A binder for this site has to cover a pocket lined with leucine, methionine and aromatic side chains while getting along with the charges and histidines around it. Burying greasy surface releases water, but burying a polar group without a partner carries a cost. The target is a hemin receptor from Alphaproteobacteria, possibly a single domain of it, and the binder is a helical miniprotein of 83 residues.

Target sequence: MTEHSMTPEETRCVQTTLAILQKKADRATAVFYERLFTRNPELRQLFLGDIREQGQKLMAMLRMIAKTADSLHAIAPAIENLGIQHVRFHVKPTDYTAFGEALLEMLALELGPDFTPEARNAWNQLYGEIANLMKEAGKDVVR

Starting binder: SISPATAVEAAIDLFFVEFNGPEISEYDIIKELYEKHKEYIEAYEKELEEGEYEDEEDKEDDKILLEMHKDAKEFFKEKLEEQ

Predicted structure:
């Protein structure tokens, strides 16, 4: 009944791999958006900003999410509320899915041997739980 | 200080503006987003002024997020003025 919790080992995996990723943030960002737009060409028209600013946004978001890895169930109600609000802002379930797929592909490419099966599982658990909370909370919102 | 929940909310909101902000045309939603980013700016400015940071990287992250929320606020302000 607490399956959306991260273990201490999973938390450490995310934090360790993120520290490696942050040292190549510009390249990781470029790879992330390339994979995102290759899989979701319609989103390319929405990418209007400076690629460097987008990298700072991506890394800041990943760092904030990583900090919550050991407290996901404590913040779950806030994340669910955010998911409800995002429906009103036209965020679609497929946007969360597209982000997750691009994230995991970028991690695999940029981390190489450091992206162990354990690290992949930890990142998938972390982002997957956040995305699932938002998608499930928002799925019945109509207005 | 900024709660962990608020920090994650602010970061997720900021990121997904990139996917959907240009597509949003409803005046009331644009105004709501403008006000939401103003609130995040206030929270980050207060944290940067008053907060006790354990890690210098955490403080630098808040500075980056603050500037990004300022940019988002200006984006939605401009959209309001186009109405």
């Amino acid at each position: 009944m607490t399956e959306h919790s991260m273990t201490p080992e999973e938390t450490r995996c995310v934090q360790t791999t993120l520290a490696i990723l942050q040292k190549k943030a510009d390249r990781a960002t470029a790879v992330f958006y390339e994979r995102l737009f290759t899989r979701n060409p319609e989103l390319r028209q929405l990418f209007l900003g400076d690629i460097r600013e987008q990298g700072q946004k991506l890394m800041a978001m990943l760092r904030m999410i990583a900090k919550t890895a050991d407290s996901l169930h404590a913040i779950a109600p806030a994340i669910e509320n955010l998911g409800i609000q995002h429906v009103r802002f036209h965020v679609k379930p497929t946007d969360y899915t597209a982000f997750g797929e691009a994230l995991l592909e970028m991690l695999a490419l940029e981390l190489g041997p450091d992206f162990t099966p354990e690290a992949r599982n930890a990142w998938n658990q972390l982002y997957g739980e956040i995305a699932n909370l938002m998608k499930e909370a928002g799925k019945d919102v109509v207005r | 200080s900024i709660s962990p929940a608020t920090a994650v909310e602010a970061a997720i909101d900021l990121f997904f503006v990139e996917f959907n902000g240009p597509e949003i045309s409803e005046y009331d939603i644009i105004k709501e987003l403008y006000e939401k980013h103003k609130e995040y700016i206030e929270a980050y400015e207060k944290e940067l002024e008053e907060g006790e940071y354990e890690d210098e990287e955490d403080k630098e992250d808040d500075k980056i997020l603050l500037e990004m929320h300022k940019d988002a606020k200006e984006f939605f302000k401009e959209k309001l003025e186009e109405q």

Every structure and outcome here comes from computation, with no assay behind it. Each round mutates the best design so far, called the reference, and is judged against it. Mutations always belong to the binder.

Round 1 tries F16M+D61S, and the predicted interaction is far weaker than that of the reference. F16, on the binder's first helix, normally nestles among target H86, V91, D95, Y96 and F99, while D61, on the third, forms a salt bridge with target R63. The variant has no reliable bound position. Losing the ring, the charge or both could be responsible.

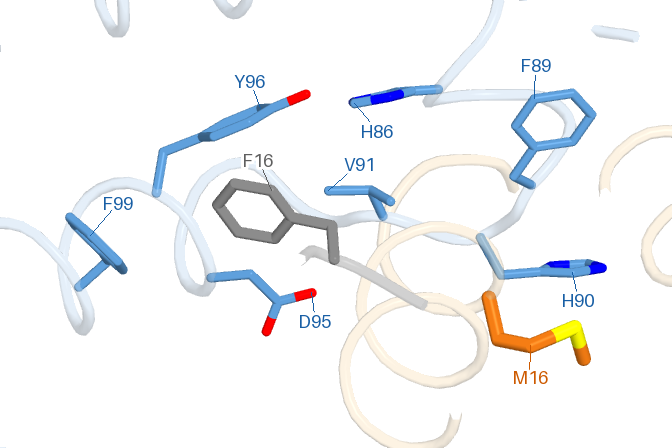
F16M laid onto the reference pose near target H86, V91, Y96 and F99, with the old side chain gray, the new one orange and target residues blue. These views use one predicted model apiece and draw its polar contacts as dashes; the discussion ignores those that don't recur across predictions.

In round 2, L65F improves predicted binding. Leucine at this third-helix position reaches only target A60, whereas phenylalanine also meets M61 and M64. Flexible methionines mold well around aromatic rings, which probably outweighs binder A11 losing touch with target M64. L65F enters the reference.

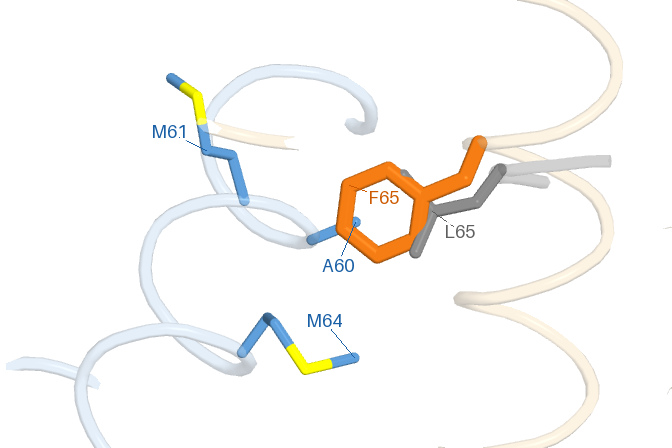
L65F beside target A60, M61 and M64.

Following V17A in round 3, the binder is expected to bind much more weakly. V17, on the first helix, rests against target F89, and with alanine the complex no longer takes a dependable shape. The smaller side chain may leave a gap, though one contact hardly explains so large an effect.

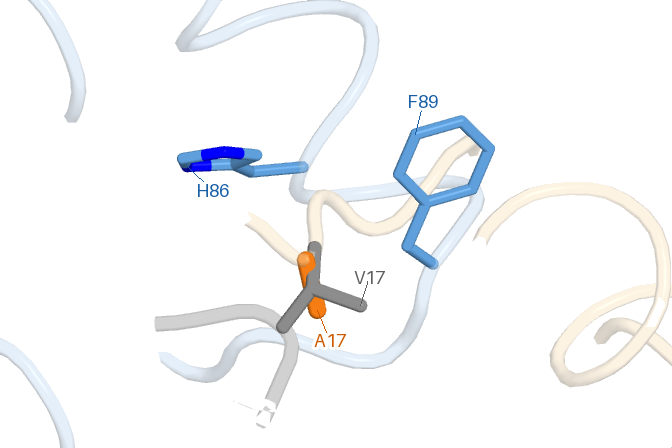
V17A overlaid on the reference pose, with target H86 and F89.

Round 4 places F19I in the first helix, which strongly disfavors modelled binding. F19 sits in a cluster of target Y33, L36, F37, L43 and F47. Isoleucine is also hydrophobic, but it is shorter and branches near the backbone, so it probably cannot fill the same space. No convincing complex emerges.

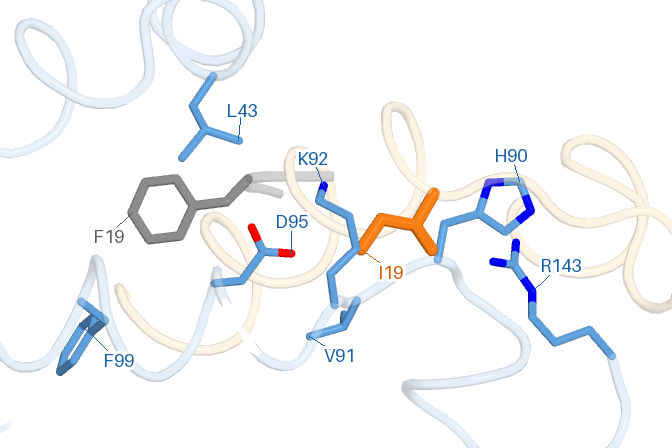
F19I superimposed on the reference pose near target L43, V91, D95 and F99.

Carrying F65Y in round 5, the binder forms a far weaker predicted interaction, and its placement becomes uncertain. The only addition is a hydroxyl on the ring that lies against target A60, M61 and M64. That nonpolar patch likely offers it too little room or no good hydrogen bond partner.

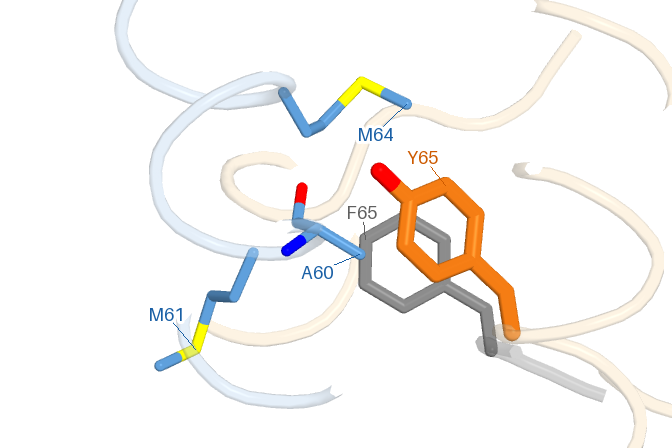
F65Y laid onto the reference pose by target A60, M61 and M64.

Round 6 brings D58P, which sharply weakens predicted binding and leaves no trustworthy model of the complex. D58 pairs with target K67. Proline removes that charge and, lacking a backbone NH, may also disturb the binder's third helix.

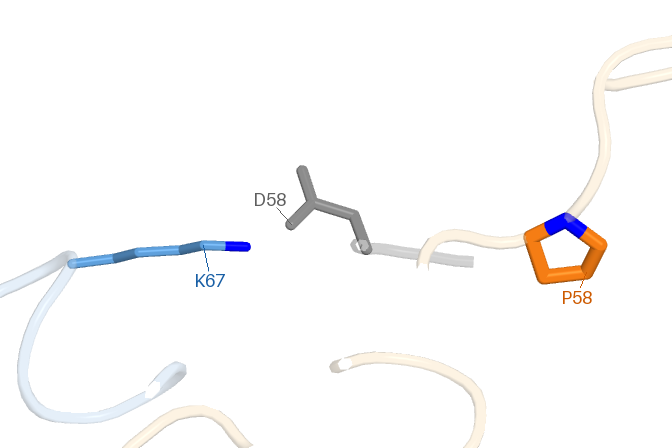
D58P overlaid on the reference pose, with target K67.

After D58N+F75E in round 7, computed binding is much weaker, with no settled arrangement of the two proteins. Asparagine cannot keep the salt bridge to target K67. F75, further along the third helix, has no steady target contact at this stage, but a charge there might upset the binder's own packing. The two effects cannot be separated.

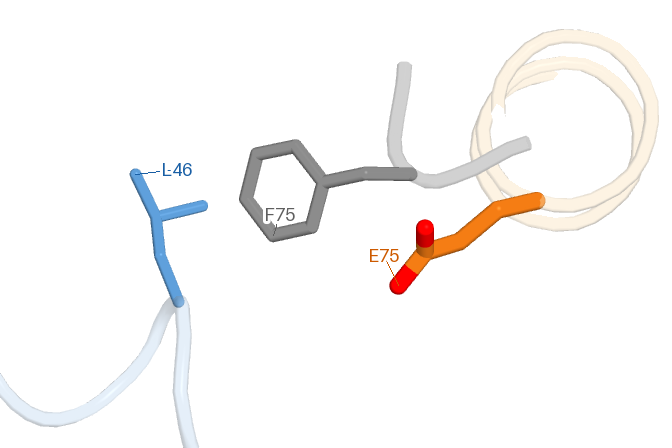
F75E superimposed on the reference pose near target L46.

In round 8, E18A on the first helix heavily disfavors predicted binding. In the reference, E18 only grazes target L46 and F47, yet the alanine variant cannot be placed with confidence. The contacts do not explain this result.

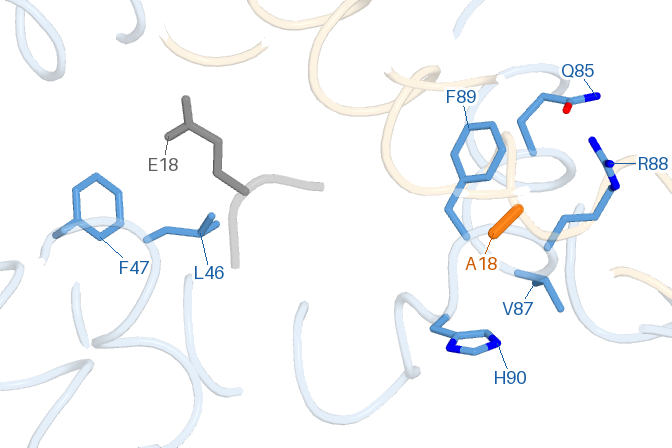
E18A laid onto the reference pose, with target residues including L46, F47 and F89.

With A5Y+I24Y in round 9, the modelled interaction is far weaker than the reference's. A5, early in the first helix, touches target I75, and I24, in the following loop, lies on target F89 and H90. Either tyrosine could be too bulky, but there is no credible bound structure to show which.

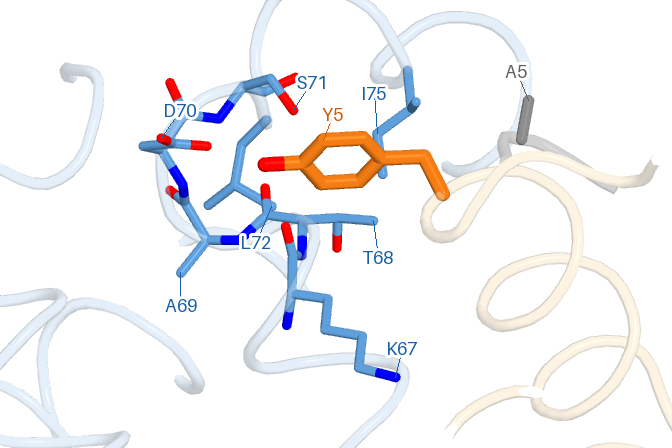
A5Y overlaid on the reference pose near target T68, S71 and I75.

P22M, in round 10, greatly weakens expected binding, and the docking becomes unreliable. P22 lies against target L46 at the end of the first helix. Methionine could supply a greasy contact too, so proline's compact shape or its restraint on the backbone may be what matters.

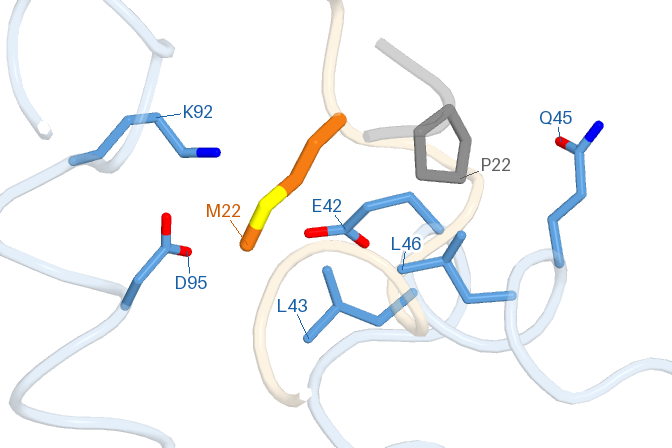
P22M superimposed on the reference pose near target L43, Q45 and L46.

Following L33M+I64H in round 11, the binder is predicted to bind far more weakly and has no well-defined position. L33, on the second helix, covers target F89, while I64, on the third, lies along target Q56, K57 and A60. Putting polar histidine in place of isoleucine looks the harsher change, but neither is tested alone.

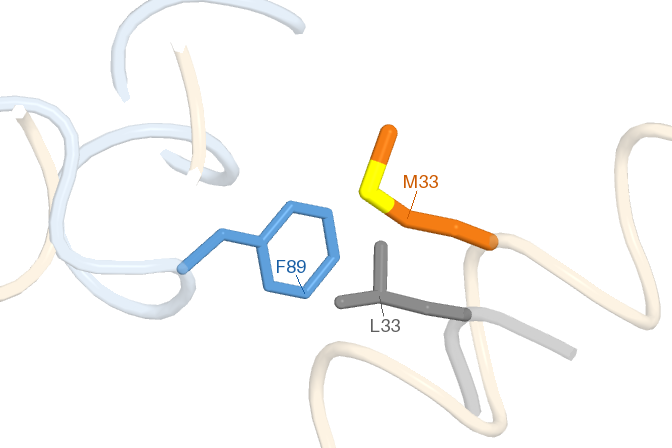
L33M laid onto the reference pose beside target F89.

Round 12 introduces E9P+E26D, with a roughly neutral influence on predicted binding. In the first helix, P9 keeps the contact with target L82 and adds A78. In the loop, the shorter D26 loses the hydrogen bond to target H90. Elsewhere, binder P4 gains target T68, while binder A5, I24 and D71 lose contacts with target I75, H90 and K57, respectively. Gains and losses may cancel, and the reference stays as it is.

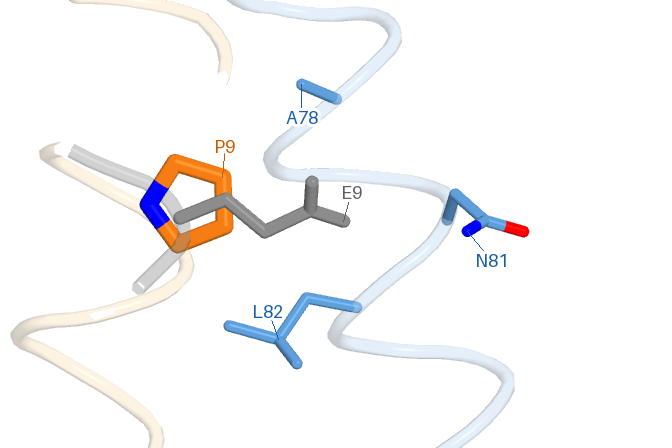
E9P beside target A78, N81 and L82.

Carrying E57Q in round 13, the binder forms a stronger predicted interaction than the reference. This third-helix residue still lies against target R63 but gives up its salt bridge, so the contacts alone do not explain the gain. Binder D61 already pairs with that arginine, and removing a charge may ease repulsion among the binder's neighboring acids. E57Q is kept.

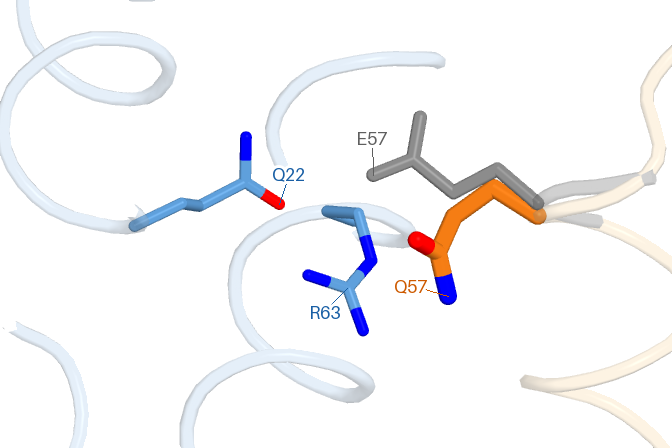
E57Q with target Q22 and R63.

In round 14, D61Y weakens computed binding drastically, leaving the complex ill-defined. D61 touches target A60 and supplies the remaining salt bridge to target R63. Tyrosine removes the charge and adds bulk. Since the small serine of round 1 also came with a steep decline, charge is a plausible common factor, although that serine was not tested alone.

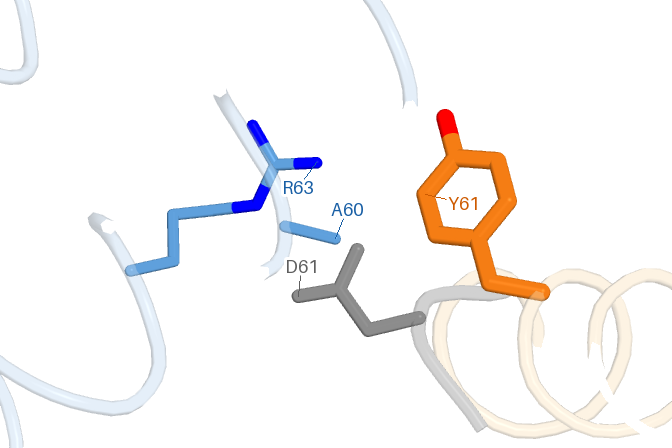
D61Y overlaid on the reference pose by target A60 and R63.

After E9A+F19Y in round 15, the binder is expected to bind much more weakly. A9 loses target L82 and only brushes A78. Y19 leaves the cluster around target Y33, L36 and F37, merely skimming L46, F47 and F99. The whole binder shifts, and its E26 and K36 lose hydrogen bonds to target H90 and Q85. A hydroxyl unwelcome in the hydrophobic pocket is a reasonable suspect, but E9A may contribute.

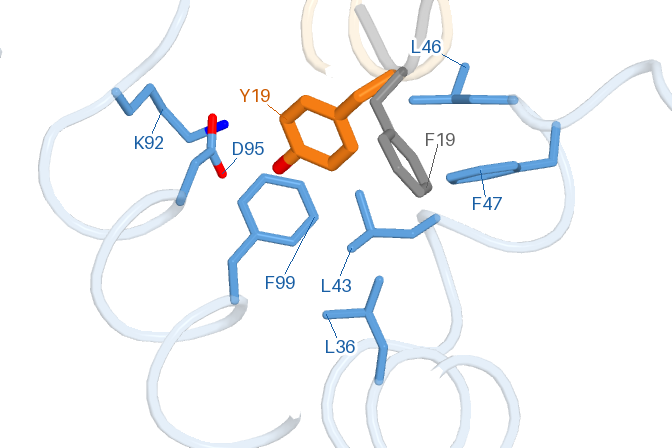
F19Y with target L36, L43, L46, F47 and F99.

Round 16 sets E23R+S25V where the first helix meets the loop, and the pair favors modelled binding. E23 has no steady contact in the reference. R23 lies against target L46 and H90, hydrogen bonds to the H90 backbone and forms a salt bridge with target D95, despite the like charge of target K92 nearby. Position 25 stays clear of the target before and after. Binder A11 also regains target M64, P22 picks up L48, and F19 trades L43 for F47. The contacts point to arginine, though valine could help by shaping the loop. Both mutations carry forward.

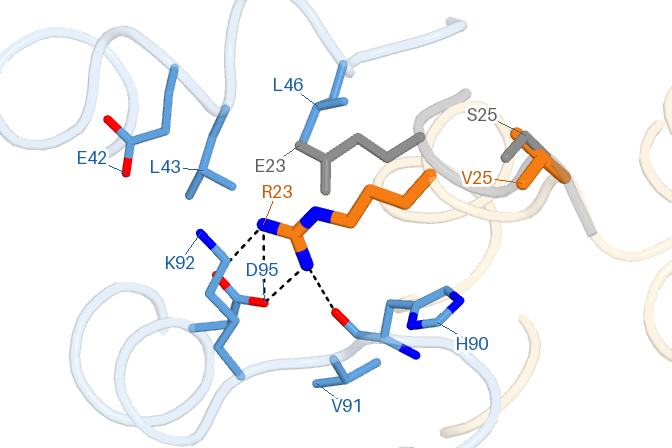
E23R+S25V near target L46, H90, K92 and D95.

With D58W+F65L in round 17, the predicted interaction is weaker than that of the reference. W58 leans on target K67 in place of the salt bridge, and L65 scarcely reaches target M61 and M64. Binder V8 loses target M64, while binder M68 and D71 gain M61 and K57. The thinner packing at 65 agrees with round 2, though tryptophan may share the cost. The complex holds together without an acid at 58, suggesting that rounds 6 and 7 involve more than lost charge.

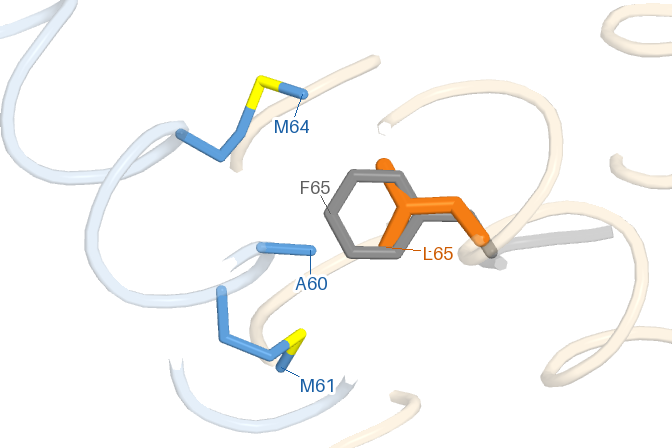
F65L beside target A60, M61 and M64.

In round 18, P4K+V17L improves predicted binding. P4, at the start of the first helix, just grazes target I75, whereas the long lysine hydrogen bonds to target S71 and the backbone of K67. Position 17 by now only brushes target L48, as either valine or leucine, and binder E26 gains packing against target H90. The new hydrogen bonds are the most visible explanation, but lysine is not tested alone. Both mutations are kept.

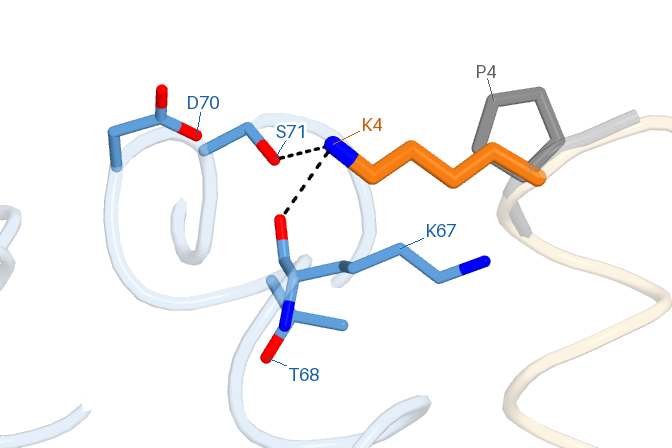
P4K near target K67, T68, D70 and S71.

That design is the best overall. It carries P4K+V17L+E23R+S25V+E57Q+L65F, has a confidently modelled interface, and is predicted to bind far better than the starting binder.

Final binder: SISKATAVEAAIDLFFLEFNGPRIVEYDIIKELYEKHKEYIEAYEKELEEGEYEDEQDKEDDKIFLEMHKDAKEFFKEKLEEQ

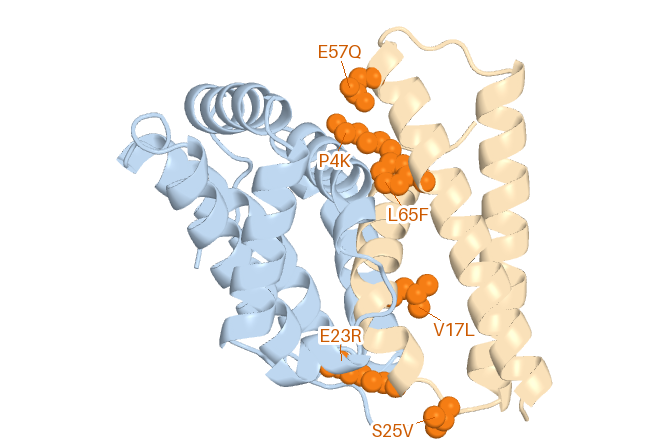
The whole final complex, with the target pale blue, the binder pale orange and the side chains that differ from the start shown as orange spheres.

For this target, the predictions favor a hydrophobic center built on phenylalanines. Binder I12, F15, F16 and F19 fill the pocket from the first helix, and F65 covers target M61 and M64 from the third. The evidence is clearest at 19, where phenylalanine beats isoleucine, and at 65, where it beats leucine and tyrosine. I12 and F15 are never varied. Around this center, the favored designs keep proline at 22, valine or leucine at 17, and aliphatic side chains at 24, 33 and 64.

At the rim, the predictions favor polar residues that reach specific partners: D58 for target K67, D61 for target R63, R23 for target D95 and K4 for target S71, the last two supported only by paired mutations. Neutral glutamine does better than another acid at 57. Changes to avoid include hydroxyls on the buried rings, smaller side chains at 17 and 19, proline at 58, tyrosine at 61 and, for reasons the contacts leave open, alanine at 18.